The target was a ParB/Sulfiredoxin domain-containing protein from Actinomycetota, and the binder was a nanobody. Every structure and every binding outcome in these notes was computed; nothing was measured at the bench. Residues are numbered sequentially along each chain as shown.

Target sequence: MVAMVDFMSLEEQVDKDFTVARRRAWLRGLVRRVWGKAGGGKLLAFQEMRRSLGASGGIARGRSTVELERIVGSDGKSDWFDERFMPLRGLSRERWKRIDRALRLGAELPPVSLYKLGDAYFVRDGHHRVSVARFHGAEWIDAEVTEFWSPRAPEAPAPAREHPTGAATALAL

Starting binder sequence, the first running best: EVQLVESGGGLVQTGDSLRLSCAASGSISDKAVQAWFRQAPGKQRELVARVRPGLSILYADFAKVRFTISRDTAKQTVYLQMSSLRPEDTAVYYCAVISADYEYWGQGTQVTVSS

This is the structural model for those sequences.
Amino acid sequence: MVAMVDFMSLEEQVDKDFTVARRRAWLRGLVRRVWGKAGGGKLLAFQEMRRSLGASGGIARGRSTVELERIVGSDGKSDWFDERFMPLRGLSRERWKRIDRALRLGAELPPVSLYKLGDAYFVRDGHHRVSVARFHGAEWIDAEVTEFWSPRAPEAPAPAREHPTGAATALAL
Amino acid sequence: EVQLVESGGGLVQTGDSLRLSCAASGSISDKAVQAWFRQAPGKQRELVARVRPGLSILYADFAKVRFTISRDTAKQTVYLQMSSLRPEDTAVYYCAVISADYEYWGQGTQVTVSS
């Protein structure tokens, strides 16, 4: 049996990508409901974390390349995505597909905007780009980072690994 | 607010050539992709070719030999030169500018290839 070979048109592939992304979120939600106490299941809300930790106003850190696994939350729009940034029912199918099409065609995606608090990152802007990048298995994403400090959170360590700016999210599909 | 205007479509015979043009009414980012798509009756819209500065040109398999996409950056215009046209090339051809932030589509130009 030959493995699935992609003979589909671009539009068919983009449609399938969204359907698979929604299925991942649905299946993860089903596992959570069946097993009850497997985990949190929601993106962390930045403003709640900021308030509970007493974080002070942010310092622009400029452009950097960020590990997608460190992006754990959002400033707004947390109801649109599950904890792995796969799309939920409230998300616009057409906006997600537009970004996926752009990525598959080789358009250069602008950096996302992230808030950093400790070792964790929260999406300020670019939620759909994070979602599409995660869907494609990207490890890194280009970002503009604003760092917040908290006396109750550990200081952010130096990044364990850095990538050159602009290299992390391009996919040749 | 970029508007795209296609031209050059028409009724031709098998074996003829046509050159489609897509003029843009405004500045297009070099991070966006400029592309031609087509949609035949009863079929999904499909990519014909796309171009972006710094990338190799991508053609659909049916277009690789017979079609050539090119850009005139001074005129903000993208062309699709089609040769050796066949009845199965009959479709509405759309010009598009695609980025993460926006998509602009022309209204389409009809190409009809009679046998």

Candidate 1: V33L with R52L

The modeled complex suggested that V33L together with R52L, versus the running best, greatly loosened binding to the target. Binder Val33, in CDR1, had rested against target Leu105, Gly106 and Ala107. Binder Arg52, in CDR2, had hydrogen-bonded to the backbone of target Gly106 and paired its charge with target Glu108. The edited pair could not be placed reliably, so no new contacts could be read. Leu52 has no charge to offer Glu108, which probably hurt, but the two edits were never separated. Neither was carried forward.

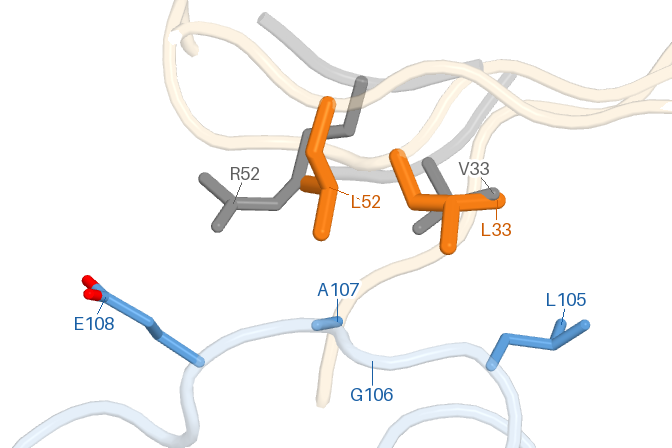
Close-up of V33L and R52L with target Leu105, Gly106, Ala107 and Glu108; the old side chains are gray, the new ones orange and the target's residues blue. These views use one predicted model apiece and draw its polar contacts as dashes; the text goes by what most predictions agree on, which may be fewer bonds.

Candidate 2: K31F

With K31F, the binder was predicted to hold the target about as firmly as before. Binder Lys31, in CDR1, had lain against target Glu108 and shared a backbone-to-backbone hydrogen bond with it, but its positive charge also sat close to target Arg63. Phe31 kept the hydrogen bond and the contact with Glu108, and added target Pro110. Nearby, binder Ala100 came to rest on target Ile99. Losing the like charge and gaining a proline contact might have been expected to help, yet no clear gain appeared. Lys31 stayed.

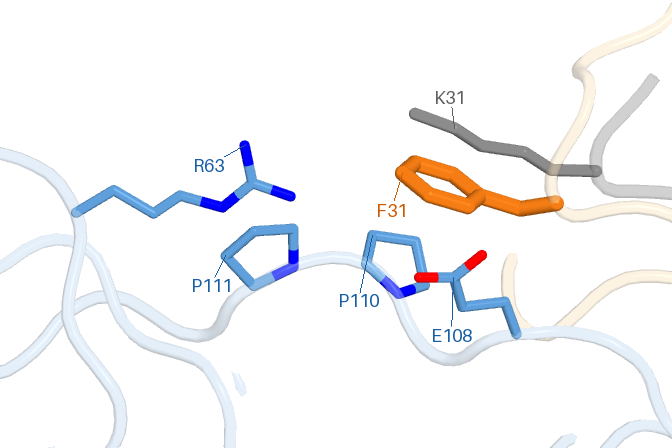
Close-up of K31F with target Arg63, Glu108, Pro110 and Pro111.

Candidate 3: K31Y with D101E

K31Y plus D101E, when compared with the running best, produced tighter predicted binding. In place of Lys31, binder Tyr31 kept the backbone hydrogen bond with target Glu108 and reached across Glu108, Leu109 and Pro110. In CDR3, binder Asp101 had made only marginal contact with target Arg98 and Pro110; Glu101 settled against Pro110, and its backbone hydrogen-bonded to Arg98. The longer acidic side chain may have filled the space better, but the gain belongs to the pair. Both edits entered the running best.

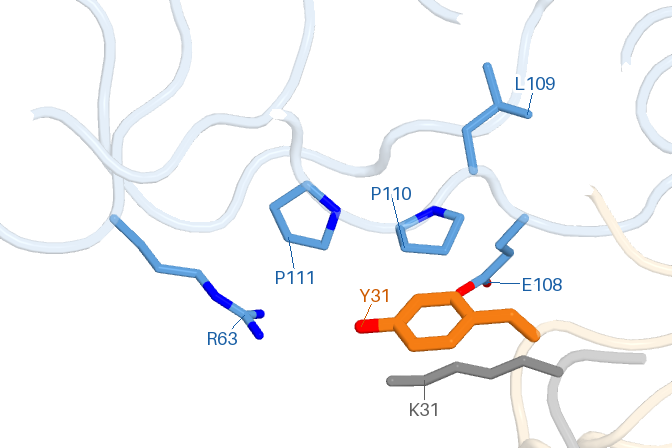
Close-up of K31Y with target Arg63, Glu108, Leu109, Pro110 and Pro111.

Candidate 4: S99V

The modeled complex suggested that S99V, versus the running best, loosened binding to the target. Binder Ser99, in CDR3, had only grazed target Arg98, Ala102 and Ala107, and Val99 kept no lasting contact at all. The whole binder also settled differently: Tyr31 lost its hydrogen bond with target Glu108 and its contact with Pro110, while framework residue Gln44 traded a hydrogen bond to target Ser9 for one to Asp15. Val is bulkier than Ser, which may have disturbed the fit. Ser99 was kept.

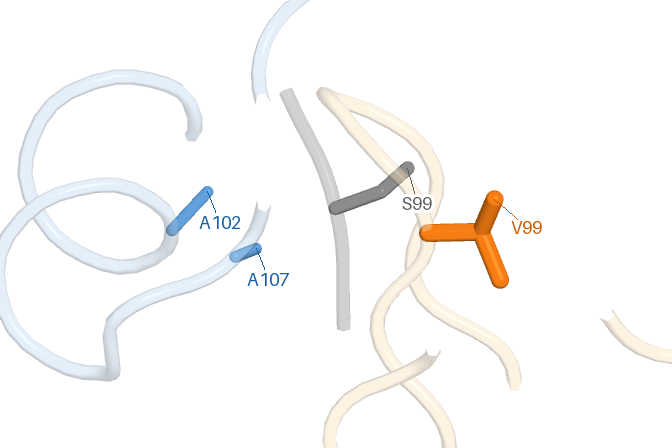
Close-up of S99V with target Ala102 and Ala107.

Candidate 5: Y31F with S99D

With Y31F and S99D, the binder was predicted to hold the target about as firmly as the running best. That was notable, because the contacts changed a good deal. Binder Phe31 was left with only a slight touch on target Glu108, where Tyr31 had hydrogen-bonded through its backbone and also covered Leu109 and Pro110. Binder Asp99 held no steady contact, and the binder's placement shifted again. The contacts do not explain why so little was lost, and the edits were not tested apart. Neither was adopted.

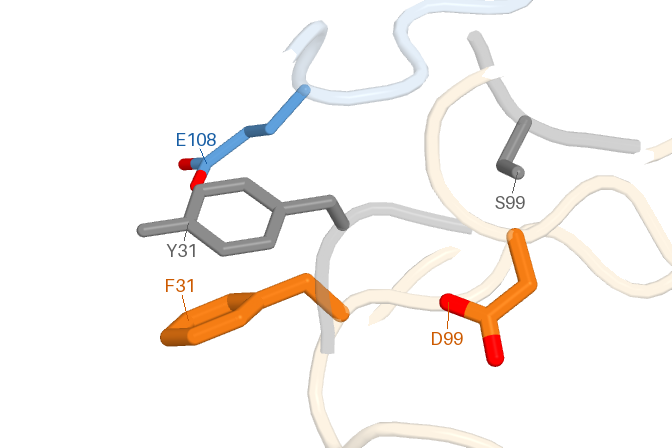
Close-up of Y31F and S99D near target Glu108, with the old binder laid onto the new pose.

Candidate 6: I98N with Y102E

I98N plus Y102E, when compared with the running best, produced looser predicted binding. Binder Ile98, in CDR3, had been buried against target Ala102 and Leu105; Asn98 kept Leu105 but let go of Ala102. Binder Tyr102 had scarcely met target Arg98, and Glu102 did no more. The likelier cause is the polar Asn facing two greasy target residues, though the pairing leaves that unproven. The running best kept Ile98 and Tyr102.

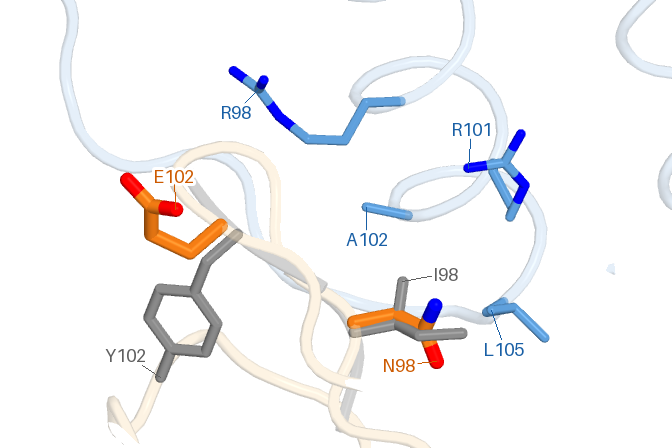
Close-up of I98N and Y102E with target Arg98, Arg101, Ala102 and Leu105.

Candidate 7: S99K

The modeled complex suggested that S99K, versus the running best, loosened binding to the target. As with Val at this position, binder Lys99 lost the light touches Ser99 had made on target Arg98, Ala102 and Ala107. Tyr31 again gave up its backbone hydrogen bond with target Glu108 and its contact with Pro110. Elsewhere, binder Arg45 drew near target Arg101, placing two positive charges close together. Lys is also much larger than Ser, and that size may have been hard to fit. Ser99 stayed in place.

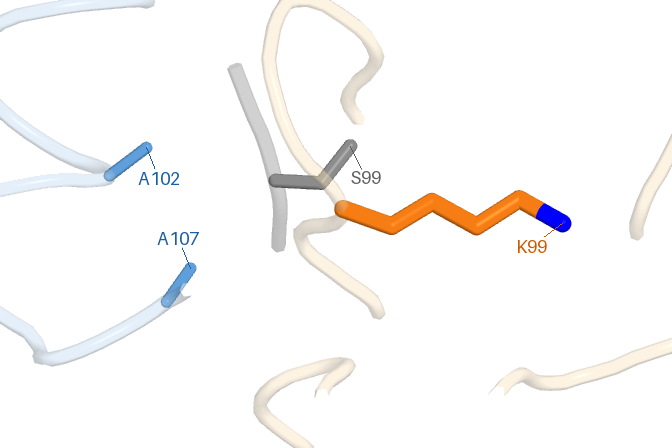
Close-up of S99K with target Ala102 and Ala107.

Candidate 8: E103G

With E103G, the binder was predicted to hold the target far less firmly. Binder Glu103, in CDR3, had lain against target Arg98 and Arg101 and formed a salt bridge with Arg101. Gly103, having no side chain, made no steady contact, and neighboring binder Glu101 lost its hold on target Pro110. The large drop fits the loss of a negative charge facing two arginines. Glu103 was retained.

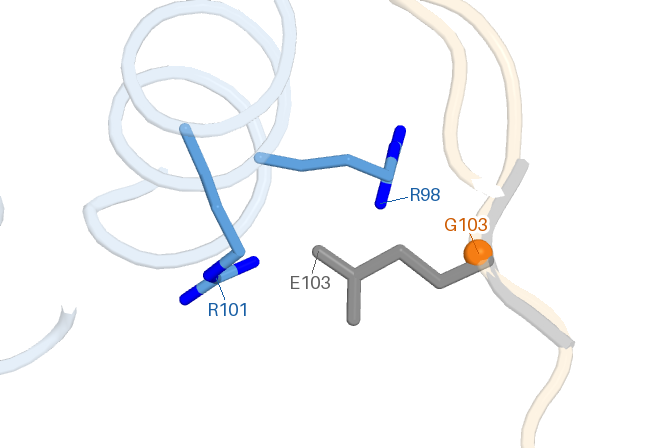
Close-up of E103G with target Arg98 and Arg101.

Candidate 9: R52Q

R52Q in the binder, when compared with the running best, produced looser predicted binding. By this stage binder Arg52 was hydrogen-bonding to the backbone of target Gly106, without the salt bridge to Glu108 seen in the starting design. Gln52 moved over to target Ala107 and Glu108, hydrogen-bonding to the Glu108 backbone. Its own contacts were respectable, but Tyr31 lost its backbone hydrogen bond with Glu108, Val33 its contact with Leu105, and Ala100 its contact with Ile99. Gln is also uncharged, which may suit a spot near Glu108 less well. Arg52 was kept.

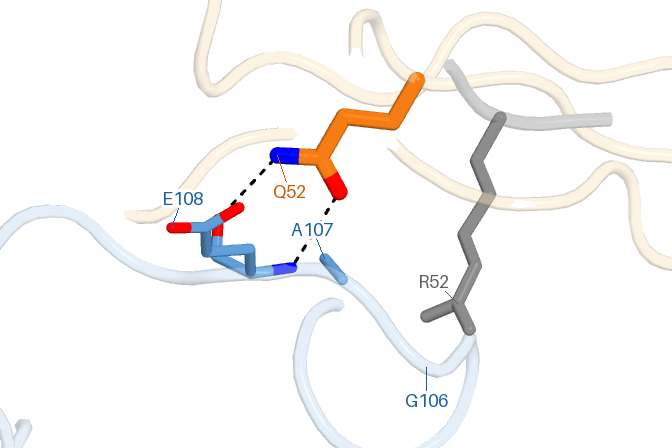
Close-up of R52Q with target Gly106, Ala107 and Glu108.

Candidate 10: A100F

The modeled complex suggested that A100F, versus the running best, loosened binding to the target. Binder Ala100, in CDR3, had rested on target Ile99, with its backbone hydrogen-bonded to Arg98. Phe100 kept both and spread over many more target residues, among them Ala102, Leu103, Leu109, Pro110 and Arg129. Meanwhile binder Glu101 lost its contact with Pro110. More contact did not mean a better prediction here; the large ring may have crowded its surroundings. Ala100 remained.

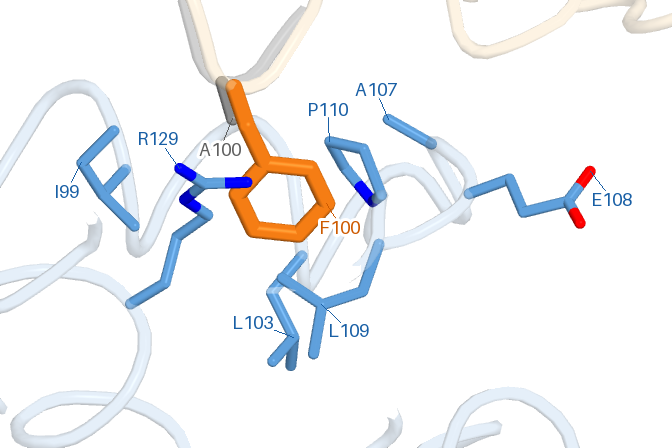
Close-up of A100F with target Ile99, Leu103, Ala107, Glu108, Leu109, Pro110 and Arg129.

Candidate 11: A100F with E103W

With A100F and E103W, the binder was predicted to hold the target far less firmly. The modeling gave no dependable placement for this pair, so its new contacts could not be described. What was given up is clearer: the binder's Glu103, with its salt bridge to target Arg101. Trp is large and uncharged, and cannot replace that pairing. A100F had already looked unfavorable alone, so the two edits probably both contributed. Neither was taken up.

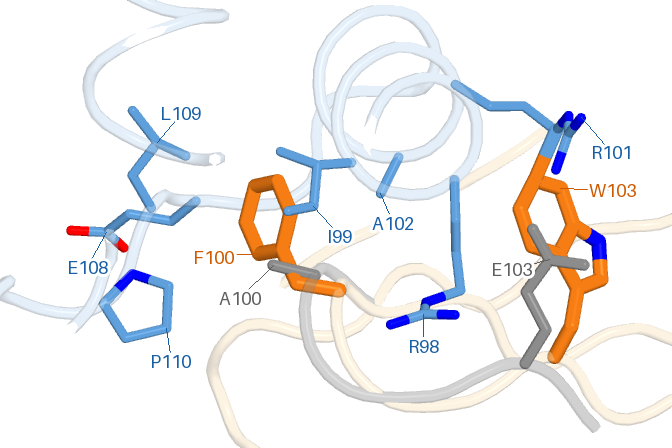
Close-up of A100F and E103W with target Arg98, Ile99, Arg101, Ala102, Glu108, Leu109 and Pro110.

Candidate 12: A32Y

A32Y in the binder, when compared with the running best, produced looser predicted binding. Binder Ala32, in CDR1, had made no steady contact with the target, and Tyr32 managed only a glancing one with target Ala107. Binder Arg52 did come to rest on target Glu108, but the adjacent Tyr31 lost its backbone hydrogen bond with that same residue. A bulky ring beside Tyr31 may have disturbed the loop. Ala32 was left alone.

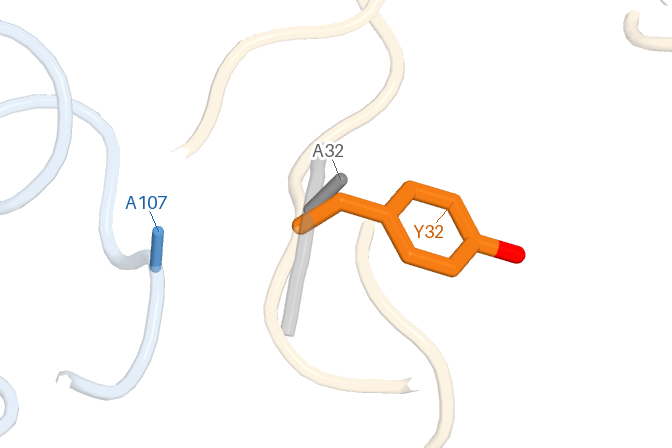
Close-up of A32Y with target Ala107.

Candidate 13: R52K

The modeled complex suggested that R52K, versus the running best, tightened binding to the target. Binder Lys52 kept the hydrogen bond to the backbone of target Gly106 and also lay against that glycine, which Arg52 had not done. Tyr31 lost its backbone hydrogen bond with target Glu108, so the change was not all gain. Unlike Leu or Gln, Lys preserves the positive charge, which probably suits the neighborhood of Glu108. R52K joined the running best.

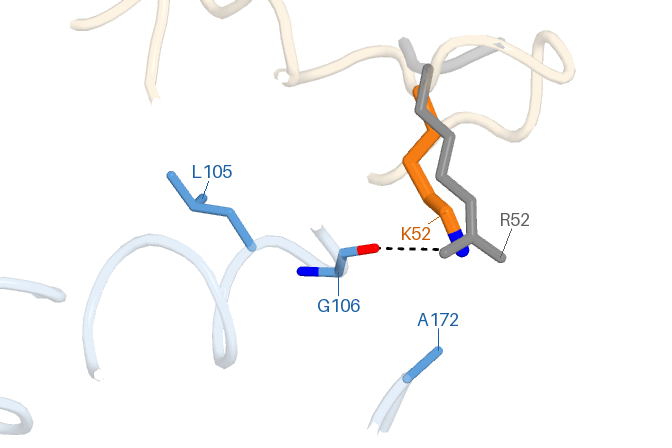
Close-up of R52K with target Leu105, Gly106 and Ala172.

Candidate 14: Q34E

With Q34E, the binder was predicted to hold the target more firmly. Binder residue 34, in CDR1, touched nothing on the target either before or after the edit. The changes lay elsewhere: Tyr31 regained its backbone hydrogen bond with target Glu108, Leu55 came to rest on Gly106, and Lys52 exchanged its Gly106 contacts for one with Glu108. Any benefit must be indirect, and the contacts do not show how the new charge brought it about. Glu34 was carried forward.

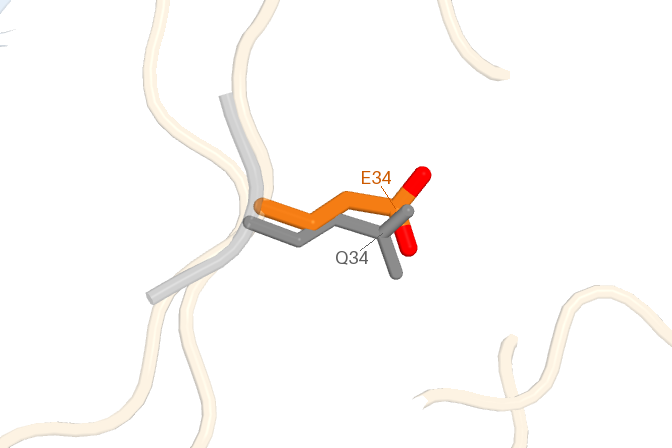
Close-up of Q34E, with no target residue close enough to be drawn.

Candidate 15: D30S with Y31F

D30S plus Y31F, when compared with the running best, produced roughly equivalent predicted binding. Binder Asp30, in CDR1, had only skimmed target Glu108, and Ser30 did the same. Phe31 kept the backbone hydrogen bond with Glu108 and the contacts with Glu108, Pro110 and Pro111, losing only Leu109. An aromatic ring against the prolines, with or without Tyr's hydroxyl, seems to have been enough. The running best kept Asp30 and Tyr31.

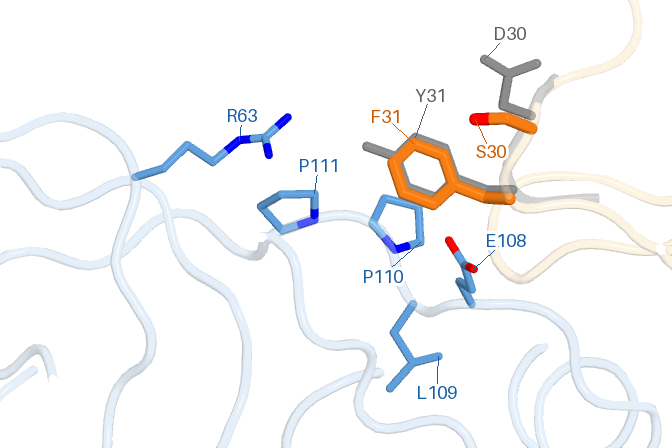
Close-up of D30S and Y31F with target Arg63, Glu108, Leu109, Pro110 and Pro111.

Candidate 16: Y31I with E101D

The modeled complex suggested that Y31I together with E101D, versus the running best, loosened binding to the target. Binder Ile31 kept the backbone hydrogen bond with target Glu108 but no longer reached Leu109 or Pro111. Asp101 fell back to faint contact with Arg98 and Pro110, where Glu101 had sat firmly on the proline. Lys52 gained a salt bridge with Glu108, evidently without making up the difference. Ile lacks an aromatic ring and Asp is shorter than Glu; either could be responsible. Both edits were dropped.

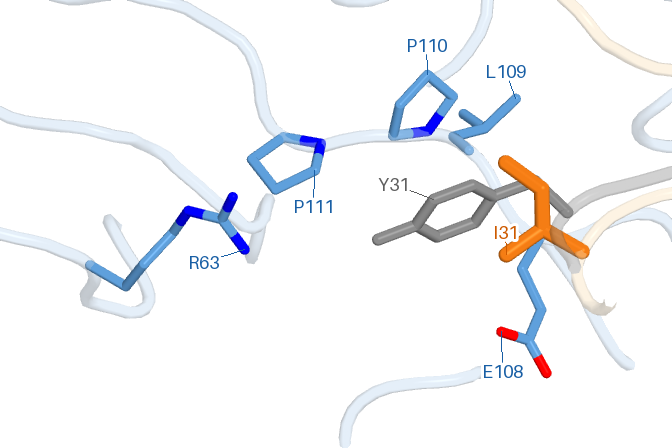
Close-up of Y31I with target Arg63, Glu108, Leu109, Pro110 and Pro111.

The overall best

The overall best was the design from candidate 14, carrying K31Y, D101E, R52K and Q34E. It was predicted to bind far more tightly than the starting design.

Final binder sequence: EVQLVESGGGLVQTGDSLRLSCAASGSISDYAVEAWFRQAPGKQRELVARVKPGLSILYADFAKVRFTISRDTAKQTVYLQMSSLRPEDTAVYYCAVISAEYEYWGQGTQVTVSS

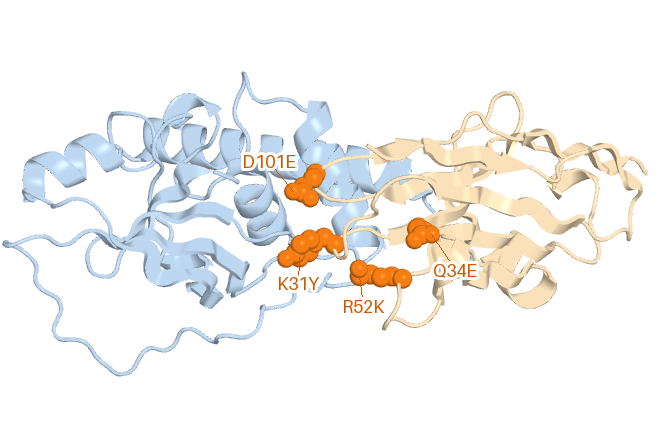
The whole final complex, with the target pale blue, the binder pale orange and the side chains that differ from the start shown as orange spheres.

What this target wants from a binder

The predictions favor matching charge at two places. Binder position 103 should be Glu, facing target Arg98 and Arg101; both designs that lost it fell far behind, though one also carried A100F. Position 52 should be positive near target Glu108, with Lys ahead of Arg, and uncharged Gln or Leu best avoided, though Leu was tried only alongside V33L.

Position 31 favors an aromatic residue against target Glu108 and Pro110. Tyr and Phe looked interchangeable, while Ile fared worse in a pair. Glu at 101, resting on Pro110, looks preferable to Asp, but it was always changed together with position 31.

The greasy patch around target Ala102 and Leu105 favors keeping Ile98 and Val33, again on evidence from paired edits. Small residues suit positions 32 and 100, where large rings were predicted to weaken binding. Ser is the safest choice at 99: Val and Lys both lost ground, and Asp broke even only alongside Y31F. Glu34 helped without touching the target, a reminder that some useful positions lie outside the contact surface.